The binder, a nanobody, covers a surface of the bacterial addiction module toxin RelE that spans strands and helices. Several arginines and lysines lie across it, beside a hydrophobic patch of methionine and leucine.

Target sequence: MDIRFSKTAMRALLRSNKRVLIRQKIEELAHDPGSLAANMKRLQGRPEYRVRVQDWRVIFRIEQNILWIDDIAPRGSAYEVNP

Starting binder sequence: EVQLVESGGGVVQPGGSLRLSCAASGFTSNDDPTYWYRQAAGIERELIASITGGGSASYVDSVKGRFTISRDNSENTMYLQMNSLRAEDTGLYYCARNAPDEANPGYYGTYWGQGTLVTVSS

Predicted structure:
């Protein structure tokens, strides 16, 4: 599955000291979304999902066989379930 | 028209060294992170290293201490110095870079070279 990063997600990835791990997990997700199911939750009232990567959260959608990475944020961000 | 061209692959004995190059053209920014991936036969591509435009490098554990990624922004070229090579390092090595996706404004895609073959055999 092809991957697209929003500008916000790309900037966060560039600045993260965990960018290799985060990108590696995004690649795993693109290959097999079920492989990270234990760390995934759908956001309340939104089409996006959140997957946890250590202290980071990856906000994504799967549409038209593309993995859209909308944001990458540290834990405690506004993307918690029921914020 | 973005383009990435890898070079420097070849056949080497275990314990040997190779230096791969990745020449980039047509990209509008030199600040985007760039990556080295490798692919053994019958396996999915594996991310092994990345470097930012500022030169901050990161590696997976399997190559730490043996591989060094670097970049020369004045020449739009990225390098991978591979030392202490092992048979399990055999594979097709790709460079990759993120760049804006014109078909989807506000998003970045990943762009790939054609790969350069590294064979480590005794």
């Amino acid at each position: 599955m092809d991957i697209r990063f929003s500008k916000t997600a790309m900037r966060a990835l560039l600045r993260s000291n965990k960018r290799v791990l985060i990108r590696q997990k995004i690649e795993e997700l693109a290959h097999d979304p079920g492989s990270l199911a234990a760390n995934m939750k759908r956001l309340q009232g939104r089409p996006e999902y959140r997957v946890r990567v250590q202290d980071w959260r990856v906000i994504f959608r799967i549409e038209q066989n593309i993995l859209w990475i909308d944001d990458i944020a540290p834990r405690g961000s506004a993307y918690e379930v029921n914020p | 028209e973005v383009q990435l061209v890898e070079s420097g692959g070849g056949v080497v004995q275990p314990g040997g060294s190779l230096r791969l190059s990745c020449a980039a053209s047509g990209f509008t920014s030199n600040d985007d992170p760039t990556y080295w991936y490798r692919q053994a036969a019958g396996i999915e591509r594996e991310l092994i290293a990345s470097i930012t435009g500022g030169g901050s490098a990161s590696y997976v554990d399997s190559v730490k201490g043996r591989f060094t990624i670097s970049r020369d922004n004045s020449e739009n070229t990225m390098y991978l110095q591979m030392n202490s090579l092992r048979a399990e390092d055999t594979g097709l090595y790709y460079c990759a870079r993120n760049a804006p996706d014109e078909a989807n404004p506000g998003y970045y895609g990943t762009y790939w070279g054609q790969g350069t073959l590294v064979t480590v055999s005794s």

Residues are numbered sequentially along each chain, not by an antibody scheme. All structures here are models, and the effects on binding are estimated from them without experimental testing.

## Mutant 1: Asp101Trp + Tyr108Asp

In the binder's CDR3, Asp101 forms a salt bridge with target Arg4. Tyr108 makes a backbone hydrogen bond with target Phe5 and rests against Lys7 and Met10. The pair is predicted to be severely damaging. No reliable binding pose emerges, and either substitution could be responsible.

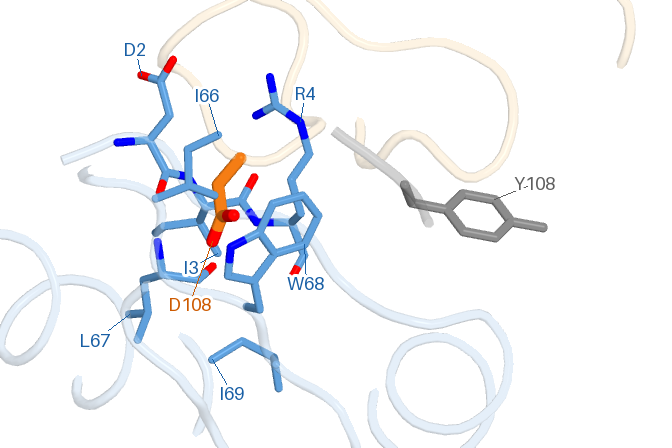
Tyr108Asp overlaid on the earlier pose, with the old side chain gray, the new one orange and target residues, including Arg4 and Trp68, blue. Only one of the repeated predictions is pictured each time, with dashes for its possible hydrogen bonds; a bond that most other predictions lack is treated as absent in the text.

## Mutant 2: Asn98Phe

Asn98 in CDR3 touches target Met10 and hydrogen-bonds to Arg23. Phenylalanine is predicted to be tolerated, with no real gain, and is not kept. The ring reaches target Phe5, Met10, Leu13 and Leu14, but binder positions 98 and 35 both lose their hydrogen bonds to Arg23. The added packing may simply offset those losses.

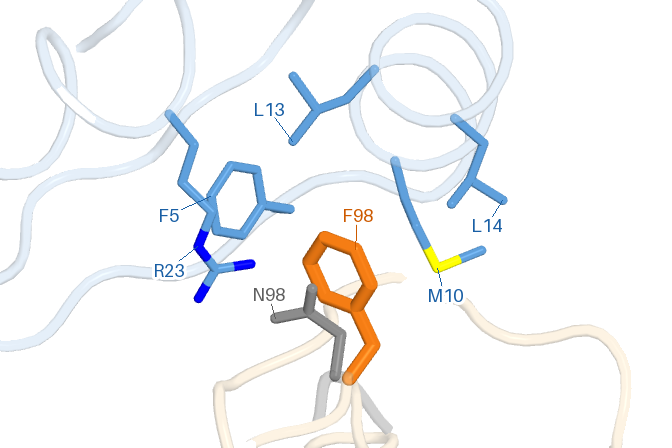
Asn98Phe with target Phe5, Met10, Leu13, Leu14 and Arg23.

## Mutant 3: Tyr108Lys

Here the tyrosine lying against target Lys7 and Met10 changes alone. Lysine is predicted to be highly damaging, and the binder cannot be placed with confidence. Likely causes are the lost aromatic packing and a positive charge beside Lys7.

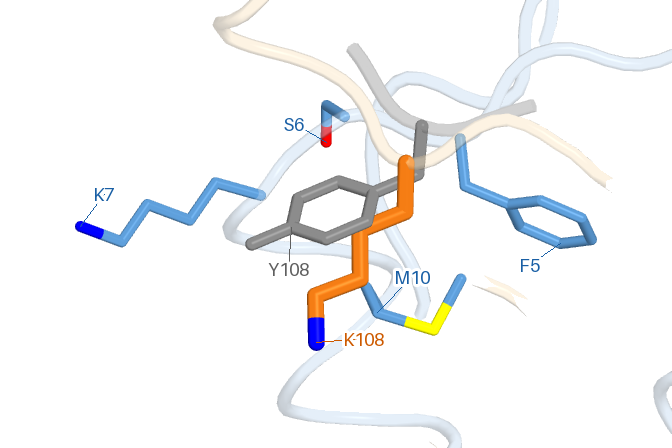
Tyr108Lys overlaid on the earlier pose, with target Phe5, Lys7 and Met10.

## Mutant 4: Ser50Lys + Thr110Tyr

Ser50 in CDR2 hydrogen-bonds to target Arg19, and Thr110 in CDR3 to target Arg23. Together these substitutions are predicted to be severely damaging, leaving no dependable pose. Lysine may repel Arg19, or tyrosine may crowd Arg23, but their effects cannot be separated.

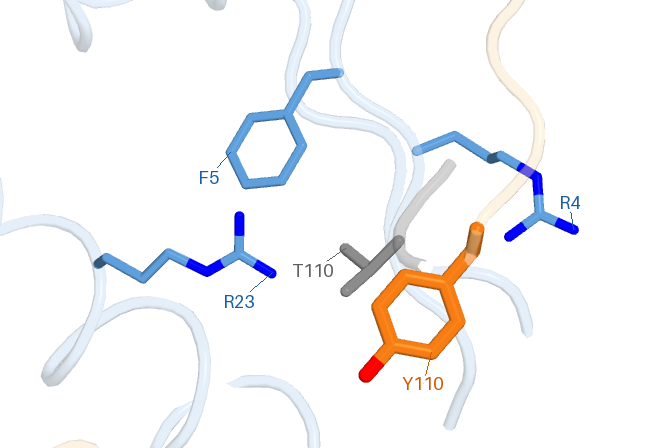
Thr110Tyr overlaid on the earlier pose, with target Arg4, Phe5 and Arg23.

## Mutant 5: Ala99Gly

Ala99 in CDR3 has no consistent contact with the target. Removing its methyl group is predicted to be advantageous, and this mutant becomes the working design. Glycine makes no lasting contact either, so the interface does not explain the gain. Extra backbone freedom may help the loop settle.

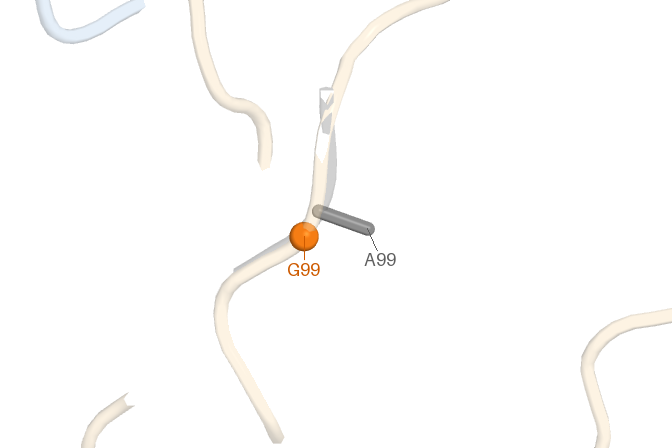
Ala99Gly, with no target residue near enough to draw.

## Mutant 6: Asn104Val + Gly106Leu

Further along CDR3, Asn104 leans on target Trp68, and Gly106 shares a backbone hydrogen bond with target Lys7. This combination is predicted to be very damaging. With no trustworthy pose to inspect, one possibility is that the branched side chains distort the loop.

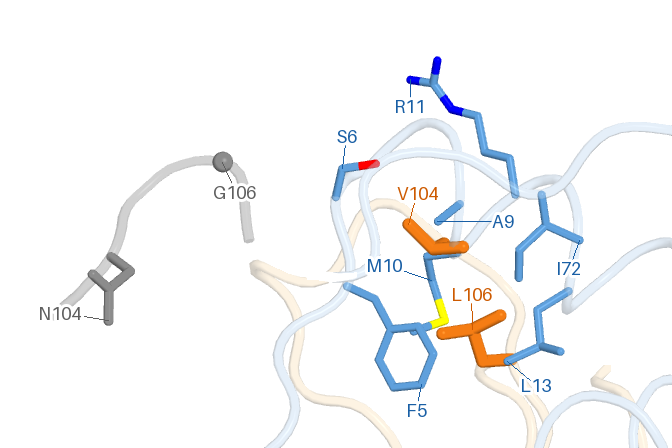
Asn104Val + Gly106Leu overlaid on the earlier pose, with target residues including Phe5, Ser6 and Met10.

## Mutant 7: Gly109Tyr

Gly109 in CDR3 only grazes target Ile3 and Arg4. A tyrosine here is predicted to be damaging. It does pack against Arg4, so the contacts leave the setback unexplained.

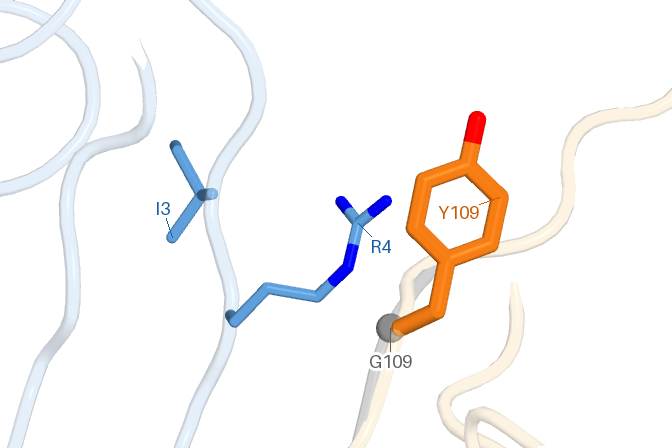
Gly109Tyr with target Ile3 and Arg4.

## Mutant 8: Tyr108Val + Gly109Gln

Tyr108 engages target Phe5, Lys7 and Met10, while Gly109 skims Ile3 and Arg4. Changing both is predicted to be damaging. Valine retains the backbone bond and packs against Phe5 and Met10, and glutamine meets Arg4. However, valine misses Lys7 and binder Thr52 leaves target Leu14, losses that may outweigh the new contacts.

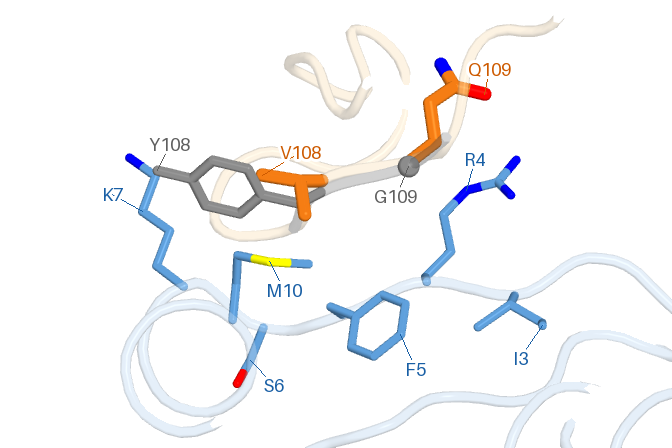
Tyr108Val + Gly109Gln with target residues including Arg4, Phe5, Lys7 and Met10.

## Mutant 9: Asp101Tyr

Asp101 both packs against target Arg4 and pairs with its charge. The substitution is predicted to be strongly damaging. Tyrosine preserves the packing but cannot form the salt bridge, which suggests that charge is what matters here.

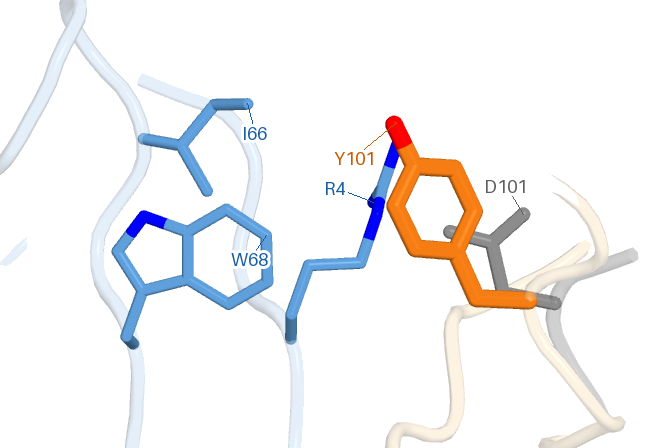
Asp101Tyr with target Arg4, Ile66 and Trp68.

## Mutant 10: Tyr107Asp

Tyr107 in CDR3 nestles among target Arg4, Phe5, Ser6 and Trp68 and hydrogen-bonds to Arg61 and Asp70. Aspartate is predicted to be severely damaging, and no convincing complex forms in the model. It is probably too short to fill this site on the strands, and may also repel Asp70.

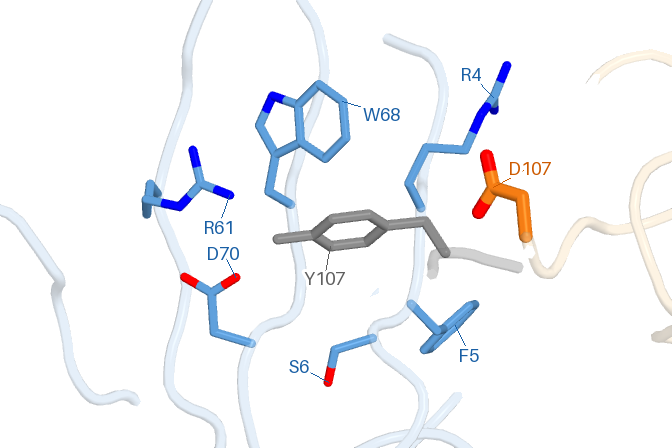
Tyr107Asp overlaid on the earlier pose, with target Arg4, Arg61, Trp68 and Asp70.

## Mutant 11: Asp31Asn + Gly109Arg

Asp31 in CDR1 brushes target Leu14, and Gly109 has similarly faint contact with target Ile3 and Arg4. The pair is predicted to be tolerated, about level with the working design, and is not adopted. Asn31 stays peripheral, while Arg109 packs against Arg4 despite their like charges. Position 109 can apparently accept a large side chain, at least alongside Asn31.

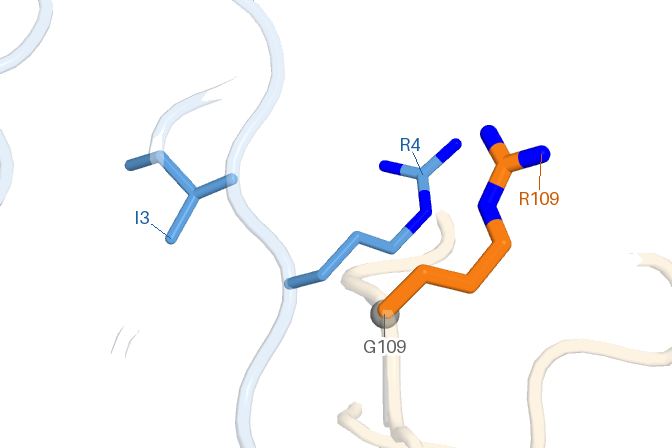
Gly109Arg with target Ile3 and Arg4.

## Mutant 12: Tyr108Asn

A small neutral amide replaces the ring that covers target Lys7 and Met10. This is predicted to be highly damaging, and the pose becomes uncertain. Since asparagine and lysine both fare badly, lost hydrophobic packing is a better common explanation than charge.

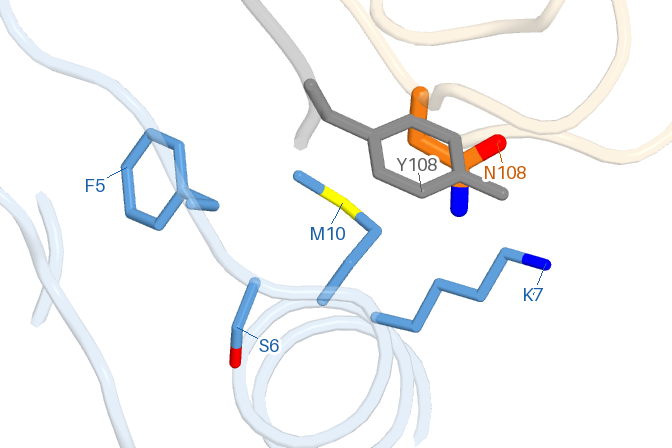
Tyr108Asn overlaid on the earlier pose, with target Phe5, Lys7 and Met10.

## Mutant 13: Pro33Phe + Tyr108Gln

Pro33 in CDR1 contacts target Met10, Leu14 and Arg19, while Tyr108 meets target Phe5, Lys7 and Met10. The double change is predicted to be severely damaging, with no well-defined pose. Another polar residue at 108 could suffice to explain this, so the effect of Phe33 remains unknown.

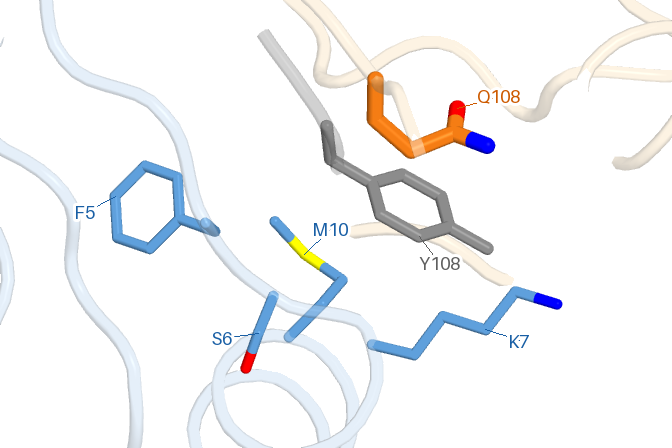
Tyr108Gln overlaid on the earlier pose, with target Phe5, Lys7 and Met10.

## Mutant 14: Ala57Tyr

Ala57 in CDR2 scarcely reaches target Arg19. Tyrosine is predicted to be advantageous and joins Gly99 in the working design. Its own contact remains marginal. Elsewhere, binder Tyr35 gains packing against target Arg19 and binder Thr110 against target Arg23, while binder Asn98 loses its hydrogen bond to Arg23. The benefit may be indirect, through a small shift in how the binder sits.

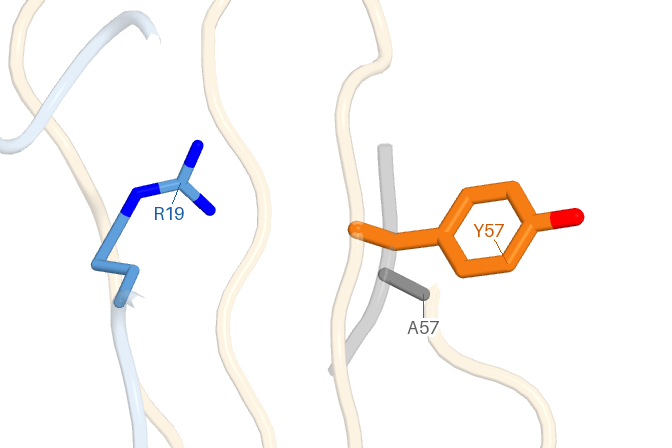
Ala57Tyr with target Arg19.

## Mutant 15: Gly106Thr

Gly106 bonds through its backbone to target Lys7. Threonine in its place is predicted to be damaging. That bond gives way to glancing contact with Ser6 and Lys7, binder Asn104 leaves target Trp68, and binder Tyr107 loses its bond to target Asp70. Glycine probably permits a close approach that also positions its neighbors.

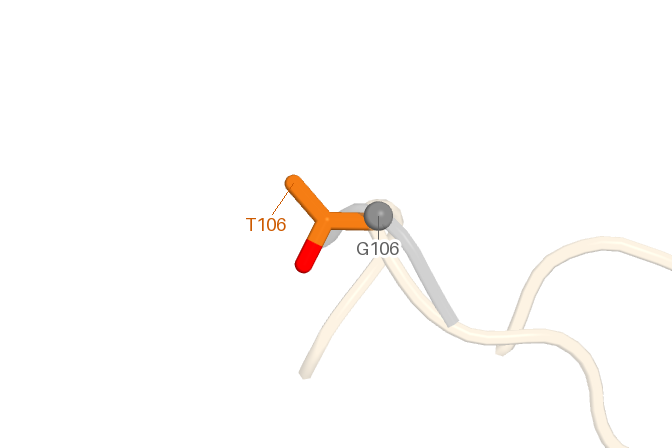
Gly106Thr, with no target residue near enough to draw.

## Mutant 16: Pro33Ile + Ser58Gln

Pro33 sits against target Met10, Leu14 and Arg19, while Ser58 in CDR2 lightly touches target Asn17, Arg19 and Val20. The pair is predicted to be advantageous, and both substitutions enter the working design.

Isoleucine adds target Leu13 to proline's contacts. Glutamine hydrogen-bonds to the backbone of target Ser16, Arg19 and Val20 and packs against the last two. Binder Thr52 gains packing with Arg19 as Tyr35 loses it. Fuller hydrophobic coverage and the new bonds could both help, but neither substitution is tested alone.

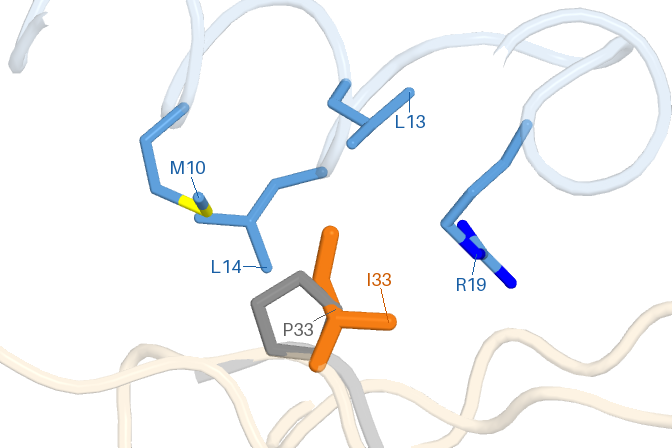
Pro33Ile with target Met10, Leu13, Leu14 and Arg19.

## Mutant 17: Gln58Glu

Gln58 bonds to the target backbone at Ser16, Arg19 and Val20. Its acidic counterpart is predicted to be tolerated, with little net change, so glutamine stays. Glutamate keeps the Arg19 and Val20 bonds and packs against target Lys18 and Val20. The Ser16 bond disappears, as do those from binder Ser50 and Ser56 to Arg19. Attraction to this basic region may compensate.

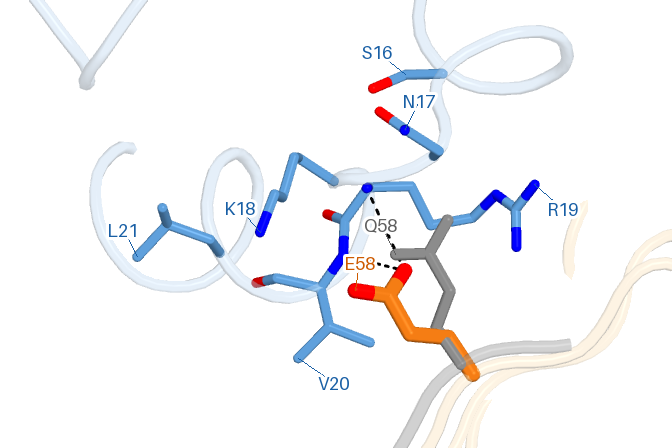
Gln58Glu with target residues Ser16 through Leu21.

## The best design and what the target favors

The best design carries Pro33Ile + Ala57Tyr + Ser58Gln + Ala99Gly. Its interface is modeled with confidence, and it is predicted to be a far better binder than the start.

Final sequence: EVQLVESGGGVVQPGGSLRLSCAASGFTSNDDITYWYRQAAGIERELIASITGGGSYQYVDSVKGRFTISRDNSENTMYLQMNSLRAEDTGLYYCARNGPDEANPGYYGTYWGQGTLVTVSS

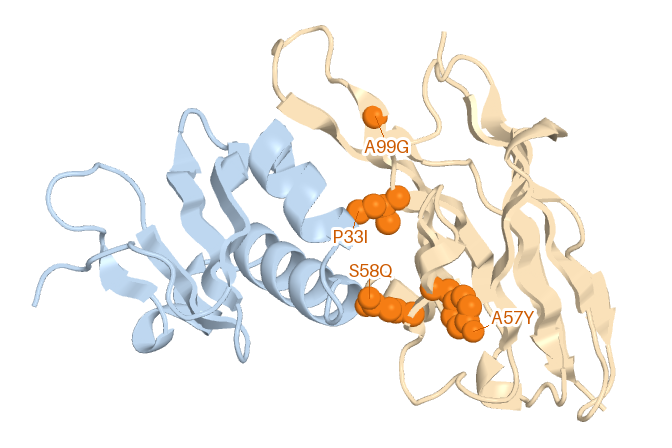
The final complex, with the target pale blue, the binder pale orange and side chains that differ from the start as orange spheres.

Along the target's strands and the adjoining helix, the predictions favor a CDR3 with acidic Asp101 opposite target Arg4, glycine at 106, Tyr107 against target Trp68, and Tyr108 over target Lys7 and Met10. They disfavor removing the salt bridge, adding a side chain at 106, or trading either ring for a nonaromatic polar or charged residue.

On the helices, they favor hydrophobic Ile33 over target Met10, Leu13 and Leu14, combined with glutamine or glutamate at 58 to reach the target backbone. Binder Tyr35, Tyr37, Ser50, Ser56 and Thr110 supply hydrogen bonds to target Arg19 or Arg23, and lysine at 50 together with tyrosine at 110 is best avoided. The predictions also favor Gly99 and Tyr57, although these binder residues make little or no direct contact.